Side-chain replacements in a minibinder for alanine--tRNA ligase

The target is alanine--tRNA ligase from Nitrososphaerota incertae sedis.

Target sequence, possibly a single domain of the enzyme: MLSKTGEDAKKKVKQIVKRTAESSAKSAIAQAKILGRVKLFITVEEELDDEYHIAVGEQAVNLDKSLIYCALIIKNGSIRIVAFSGIDAVNTKKAGDLVKDVAKILGGSGGGKDTFGQGGGKDMLKIKDALLAAEQFILGK

Starting minibinder sequence: SAKEEIVEEIQSLSPQSKSLAKYFFYSVDKEYKKKGIIPEIPMLELFEKVDKNPTDEITEKFLDQLDSYFKQQ

Predicted complex (target, then binder):
Amino acid sequence: MLSKTGEDAKKKVKQIVKRTAESSAKSAIAQAKILGRVKLFITVEEELDDEYHIAVGEQAVNLDKSLIYCALIIKNGSIRIVAFSGIDAVNTKKAGDLVKDVAKILGGSGGGKDTFGQGGGKDMLKIKDALLAAEQFILGK
Amino acid sequence: SAKEEIVEEIQSLSPQSKSLAKYFFYSVDKEYKKKGIIPEIPMLELFEKVDKNPTDEITEKFLDQLDSYFKQQ
Repeated sequence: MLSKTGEDAKKKVKQIVKRTAESSAKSAIAQAKILGRVKLFITVEEELDDEYHIAVGEQAVNLDKSLIYCALIIKNGSIRIVAFSGIDAVNTKKAGDLVKDVAKILGGSGGGKDTFGQGGGKDMLKIKDALLAAEQFILGK
Repeated sequence: SAKEEIVEEIQSLSPQSKSLAKYFFYSVDKEYKKKGIIPEIPMLELFEKVDKNPTDEITEKFLDQLDSYFKQQ
């Protein structure tokens, strides 16, 4: 009886966390658009929080070092931005710079490190523009 | 006990690990809804209650549903 032992339950929870992170990260990589020497995964999130995207984004860029990961997280009429640049993508676009550029379109501000950035904005009408502009920012246009 | 151990495990998870687990249980609840499975308490709600306000009853229901899910795999 693979029953309700404490060790079995703890193992199941640890498996859930690990496999969900791996599955979500691989899905992001598979969906990423090739932009020259880097890949971009950018998404608009209405359900999941920034902690989810921080965990998934970090793992995704560690699995694929050419990946740039960006999530626009909608909550209560405002937008949070989380982005990662893989180590092989940093010379193309630093995560902090991408966030700053995207946040400006969204009427806000942001920044961060070469590999990780955060920001926000309030202009819900500009989300589609921000998604399109992110590609241009990475391509240097 | 198993209940005490799983409560401690869940409550000690990092914020990121909790969010990953919430996504998983949300996805399980969504799949159950598509299949017409209507649980007494959704898996996501059980997880959140074990994290925030565990009782023996809630924790036992979580363990039972967790075990049932893995047996179906």

All structures and effects on binding described here are computed by a predictive model, and none is measured.

The first variant puts methionine in place of the binder's Leu20, on helix 2, and leucine in place of Asp67, on helix 4. By the model it is less likely to bind, so the starting design remains the incumbent, the design on which the next variant is built. Leu20 sits among the target's Thr20, Ala21, Tyr52 and Ala55, while the longer methionine leaves Ala55 and reaches Val17 and Val56. Leu67 trades a salt bridge with the target's Lys12 for packing against Asp8 and Ala9. Either the altered fit or the missing charge pair could be responsible.

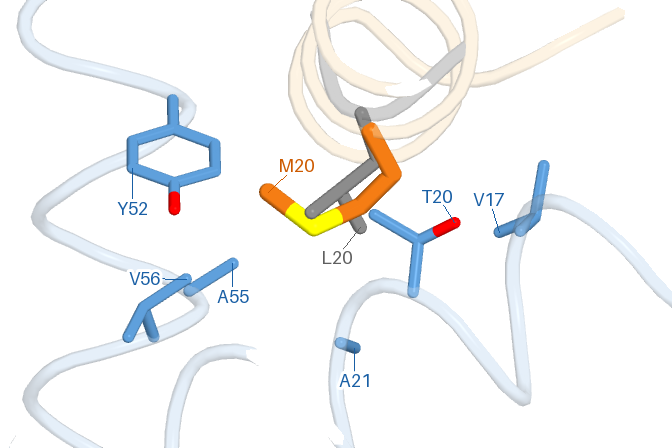
Methionine (orange) in place of Leu20 (gray), with the target's Val17, Thr20, Ala21, Tyr52, Ala55 and Val56 in blue. The close-ups each come from a single predicted structure, whose polar contacts are dashed; a bond that most other predictions lack is treated as absent in the text.

Next come phenylalanine in place of Leu20 and tryptophan in place of Leu63, on helix 4. The model finds this variant far less likely to bind. The phenylalanine ring meets the target's Val17 and Val56 but gives up Tyr52. Trp63 rests on the target's Thr5, where leucine only grazed Ala9. Binder helix 2 gains polar contacts, but helix 1 loses packing against the target's Thr5, Gly6 and Lys10, which suggests that the added bulk shifts how the binder sits.

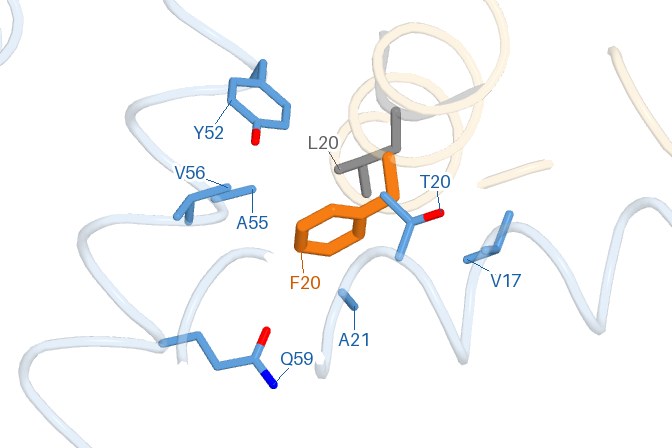
Phenylalanine in place of Leu20, among target residues including Val17, Tyr52 and Val56.

With valine in place of Gln16, on helix 2, and methionine in place of Asp67, predicted binding becomes much less likely. Gln16 lies across the target's Glu51 and Ala55, whereas the shorter valine reaches only Ala55. Met67 behaves as leucine did, settling against the target's Asp8 and Ala9 with no charge to offer Lys12. The cost cannot be assigned to either replacement alone.

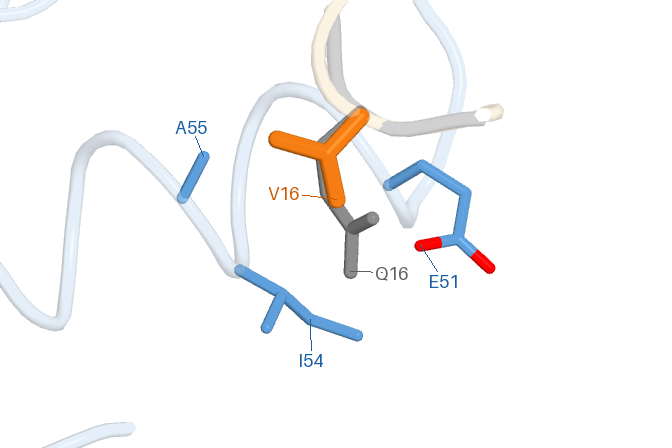
Valine in place of Gln16, beside the target's Glu51, Ile54 and Ala55.

Asparagine in place of Glu5, on helix 1, is paired with valine in place of Phe25, on helix 2. The result is far less likely to bind, by the model. Asn5 keeps the contact with the target's Gly6 and adds Lys10, but Val25 loses the hold that phenylalanine had on the target's Ile16. Packing also shifts elsewhere, toward the target's Val13. Removing a broad ring from a hydrophobic side chain is a plausible cause.

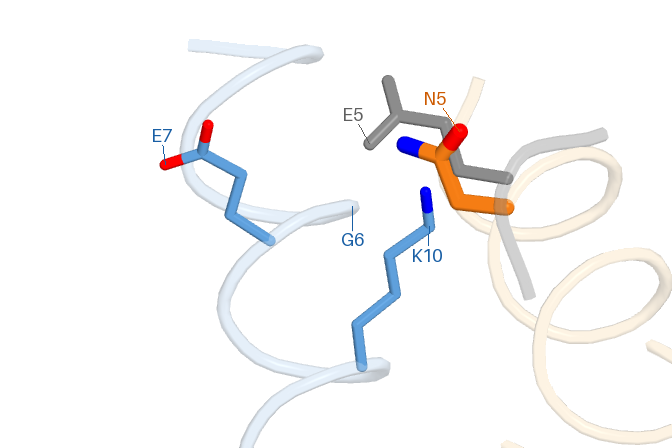
Asparagine in place of Glu5, near the target's Gly6, Glu7 and Lys10.

Two neighbors on helix 2 change together, with isoleucine in place of Gln16 and arginine in place of Ser17. The model makes binding much less likely. Like valine, Ile16 keeps the target's Ala55 and lets go of Glu51. Arg17 lies against the target's Val17, just as serine did. A branched side chain may lack the reach needed at position 16, or a long cation may sit poorly beside a lysine-rich target helix.

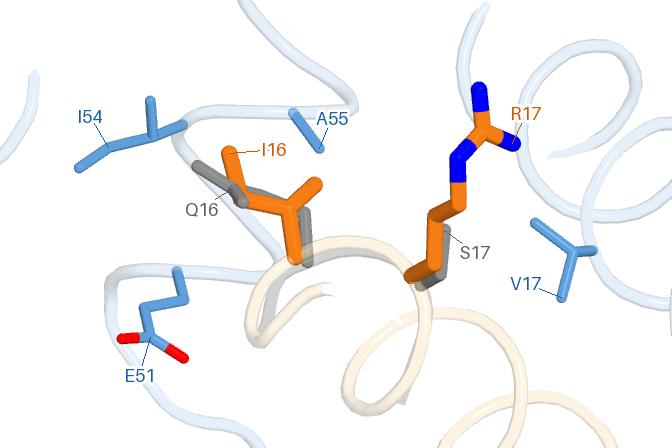
Isoleucine in place of Gln16 and arginine in place of Ser17, with the target's Val17, Glu51, Ile54 and Ala55.

Another helix 2 variant has aspartate in place of Ser17 and lysine in place of Tyr26. It is more likely to bind, by the model, and becomes the incumbent with both replacements. Asp17 preserves the contact with the target's Val17. Tyr26 only brushed the target's Glu47, but lysine lies against that loop residue and forms a salt bridge with it. The new charge pair is the most visible explanation, although aspartate may contribute.

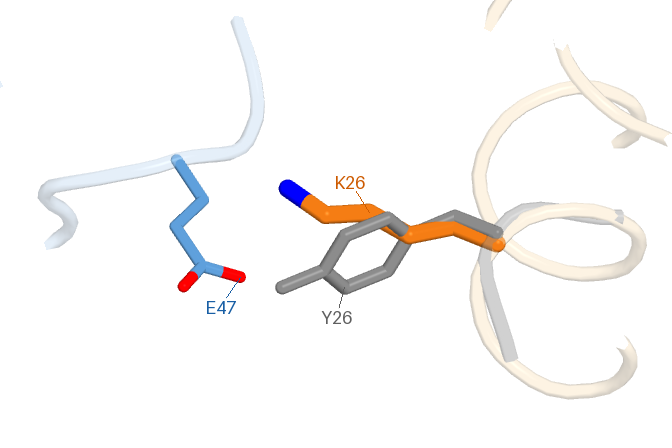
Lysine in place of Tyr26, beside the target's Glu47.

Onto this incumbent go glycine in place of Ser19, on helix 2, and alanine in place of Glu60, on helix 4. The model judges the variant more likely to bind, and both replacements carry forward. Ser19 had a hydrogen bond to the target's Asp49 and rested against Glu51 and Tyr52, while glycine merely skims Tyr52. The binder's Gln16 also parts from Glu51, and position 60 has no lasting contact before or after. The contacts do not explain this gain, but they suggest that touching Glu51 is dispensable.

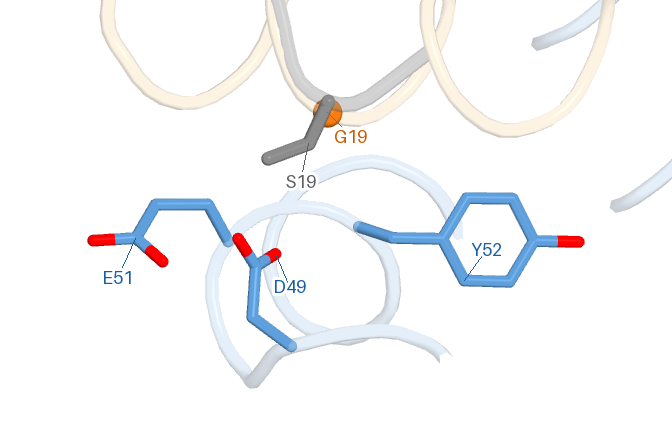
Glycine in place of Ser19, with the target's Asp49, Glu51 and Tyr52.

Glutamine in place of Glu9, on helix 1, and leucine in place of Phe24, on helix 2, leave the design far less likely to bind in the model. Glu9 lies along the target's Lys10 and Lys14. Gln9 stays on Lys10, hydrogen bonds to its backbone and adds Val13, but leaves Lys14. Leu24 still meets the target's Ile16, with a smaller surface than the ring offered. Losing Lys14 or covering Ile16 less well may outweigh the new hydrogen bond.

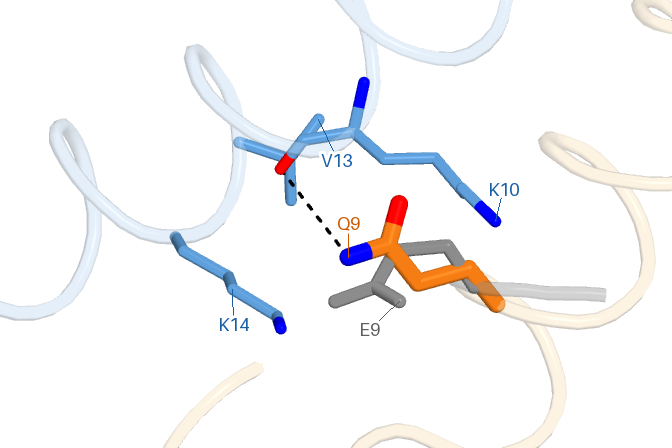
Glutamine in place of Glu9, with the target's Lys10, Val13 and Lys14.

The next variant carries phenylalanine in place of Glu9 and valine in place of Leu20. Its predicted likelihood of binding is about unchanged, and the incumbent stays. Phe9 keeps both Lys10 and Lys14 of the target and adds Val13, so reaching along these lysines may matter more than opposing their charge. Val20 holds the target's Thr20 and Ala21 and gains Val17, while losing Tyr52 and Ala55. Both replacements may be harmless, or one may offset the other.

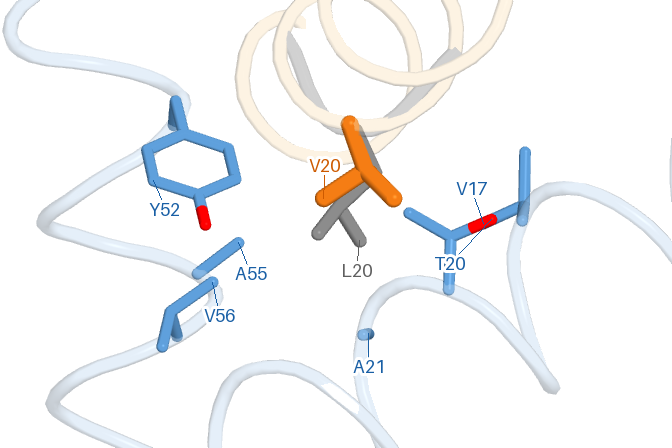
Valine in place of Leu20, among target residues including Val17, Thr20, Ala21 and Tyr52.

Leucine in place of Lys22 comes with glutamine in place of Phe25, both on helix 2. Binding is much less likely, according to the model. Lys22 had only a glancing contact with the target's Asp49, and leucine finds no stable partner. Gln25 scarcely reaches the target's Ile16, where phenylalanine was seated. Together with the earlier valine, this points to a need for a large nonpolar group at position 25, though neither variant isolates it.

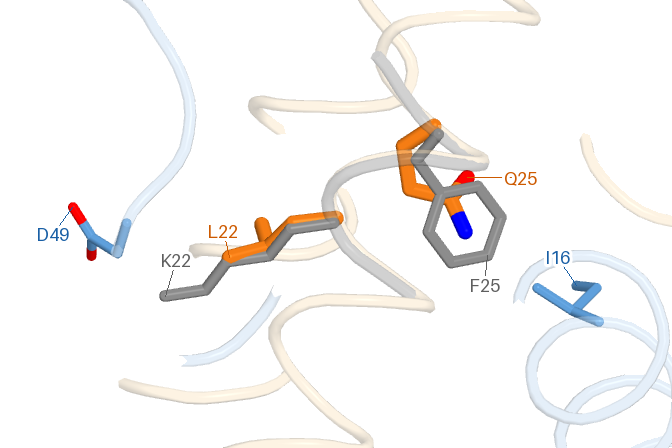
Glutamine in place of Phe25 and leucine in place of Lys22, with the target's Ile16 and Asp49.

With tyrosine in place of Leu20 and glutamate in place of Lys30, farther along helix 2, the model rates the design far less likely to bind. Tyr20 exchanges the target's Ala55 for Val56, which methionine and phenylalanine also reached. Glu30 loses the salt bridge that lysine made with the target's Glu47, and brings a negative charge toward an acidic loop. Crowding and charge reversal are both reasonable suspects.

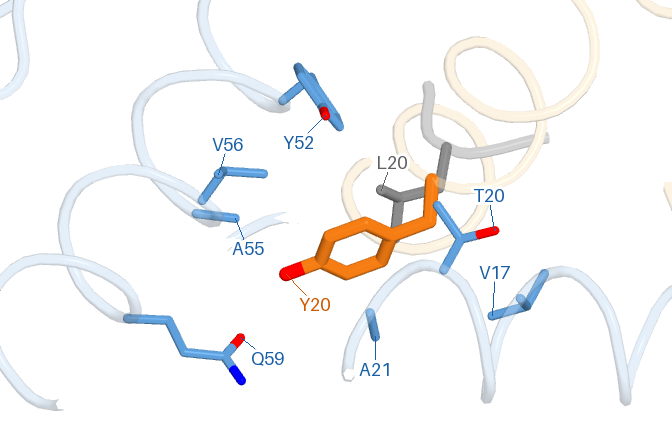
Tyrosine in place of Leu20, among target residues including Tyr52, Ala55 and Val56.

Asparagine then goes in place of both Gln16 and Asp67. By the model, this variant is less likely to bind. In the incumbent, Gln16 spans the target's Ile54 and Ala55, and the shorter amide retains only Ala55, which again suggests that length matters. Asp67 no longer has a steady partner at this stage, and Asn67 just grazes the target's Lys12, so a broken salt bridge does not account for the drop.

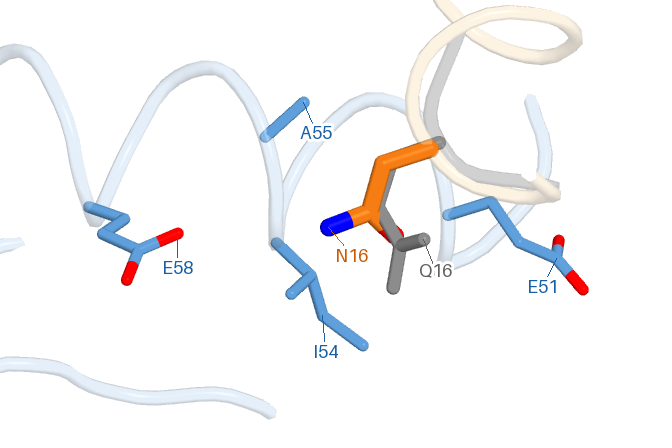
Asparagine in place of Gln16, with the target's Glu51, Ile54, Ala55 and Glu58.

Threonine in place of Glu9 is combined with arginine in place of the binder's Ala21, on helix 2. The variant comes out far less likely to bind in the model. Before the change, Glu9 rests on the target's Lys10 and Lys14, and the small alanine lightly touches the target's Ile16. Afterward the model cannot place the binder reliably, so there are no new contacts to interpret. Arginine may be too large for the site, but that is conjecture.

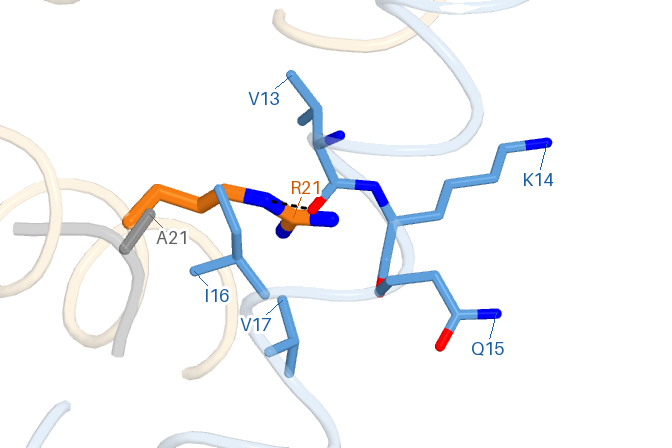
Arginine in place of the binder's Ala21, beside the target's Val13 through Val17.

On helix 1, serine in place of Ala2 and leucine in place of Ile6 make predicted binding less likely. Ser2 stays against the target's Thr5. Ile6 touches both Ala9 and Lys10 of the target, whereas leucine keeps only Ala9. Since isoleucine and leucine are the same size, the position of the branch may matter here. Serine also favors helices less than alanine does.

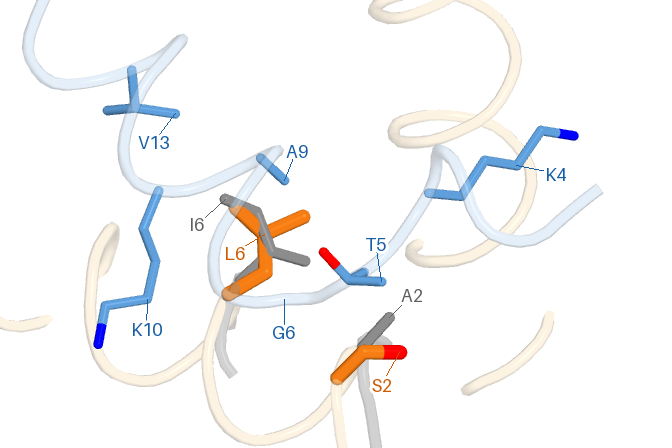
Serine in place of Ala2 and leucine in place of Ile6, near target residues including Thr5, Ala9 and Lys10.

Lysine in place of Pro15, on helix 2, accompanies phenylalanine in place of Leu20. The model finds the pair much less likely to bind. Lys15 settles against the target's Glu51, which proline hardly reached, and the binder's Lys22 forms a salt bridge with it. Phe20 again leaves the target's Tyr52 for Val17 and Val56, and the binder's Gln16 slips off Ile54. A second large drop with phenylalanine strengthens the inference that this site is too tight for a ring.

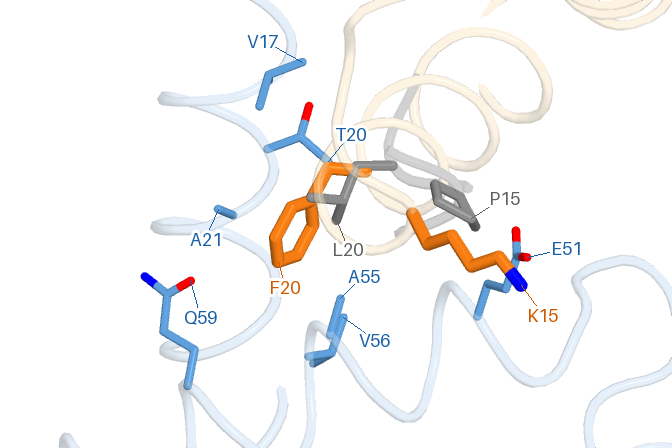
Phenylalanine in place of Leu20 and lysine in place of Pro15, with target residues including Val17, Glu51 and Val56.

Phenylalanine in place of Ala2 and aspartate in place of Glu9 give a variant that is far less likely to bind, by the model. Phe2 extends its contact from the target's Thr5 to Leu2 and Gly6, while the binder's Glu5 and Ile6 come away from Gly6 and Lys10, respectively. Asp9 keeps its charge and the target's Lys10 but falls short of Lys14. The ring may displace helix 1, and the aspartate fits the idea that position 9 needs reach.

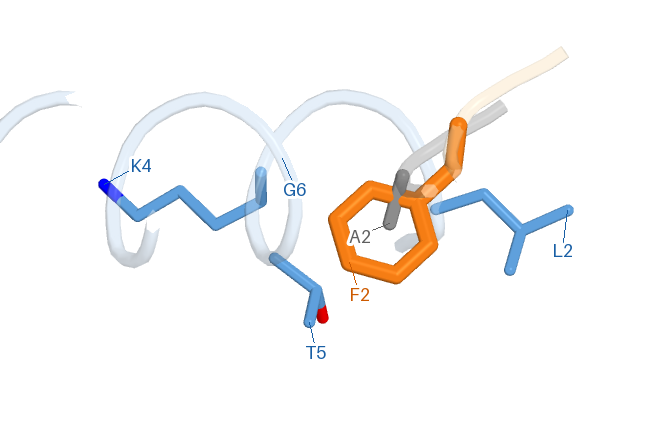
Phenylalanine in place of Ala2, with the target's Leu2, Lys4, Thr5 and Gly6.

The best design overall has aspartate in place of Ser17, glycine in place of Ser19, lysine in place of Tyr26 and alanine in place of Glu60. The model finds it more likely to bind than the starting design and is confident of its interface.

Final minibinder sequence: SAKEEIVEEIQSLSPQDKGLAKYFFKSVDKEYKKKGIIPEIPMLELFEKVDKNPTDEITAKFLDQLDSYFKQQ

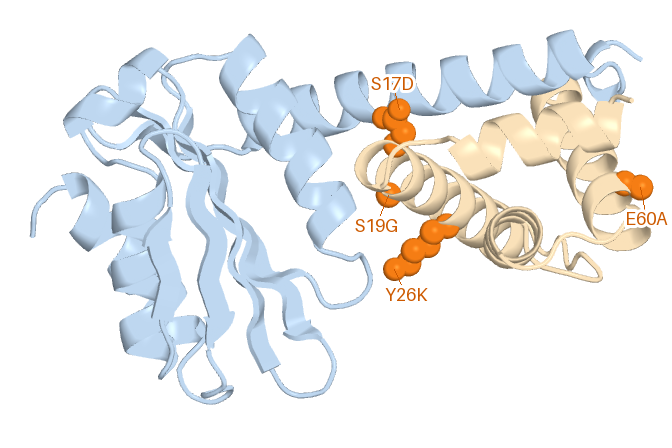
The final complex, with the target pale blue, the binder pale orange and the side chains that differ from the start as orange spheres.

Because the replacements come in pairs, preferences at single positions remain inferences. The predictions favor a hydrophobic face on binder helix 2, with Leu20 among the target's Thr20, Ala21, Tyr52 and Ala55, and Tyr23 against the target's Thr20, Leu48 and Tyr52. The binder's Phe24 and Phe25 join Phe70 of helix 4 around the target's Ile16, while Leu66 covers the target's Ala9 and Lys12. Position 20 fares best with a modest aliphatic side chain, and positions 24 and 25 with their rings.

Around that core, the predictions favor lysines at binder positions 26 and 30 to pair with the target's Glu47, glutamine at 16 to span the target's Ile54 and Ala55, and small residues at 17 and 19. On helix 1 they favor Ala2, Ile6 and a side chain at 9 long enough to meet the target's Lys10 and Lys14. They disfavor methionine or an aromatic ring at 20, shorter or branched side chains at 16, smaller ones at 24 and 25, a negative charge at 30, and added bulk at 2, 17, 21 or 63.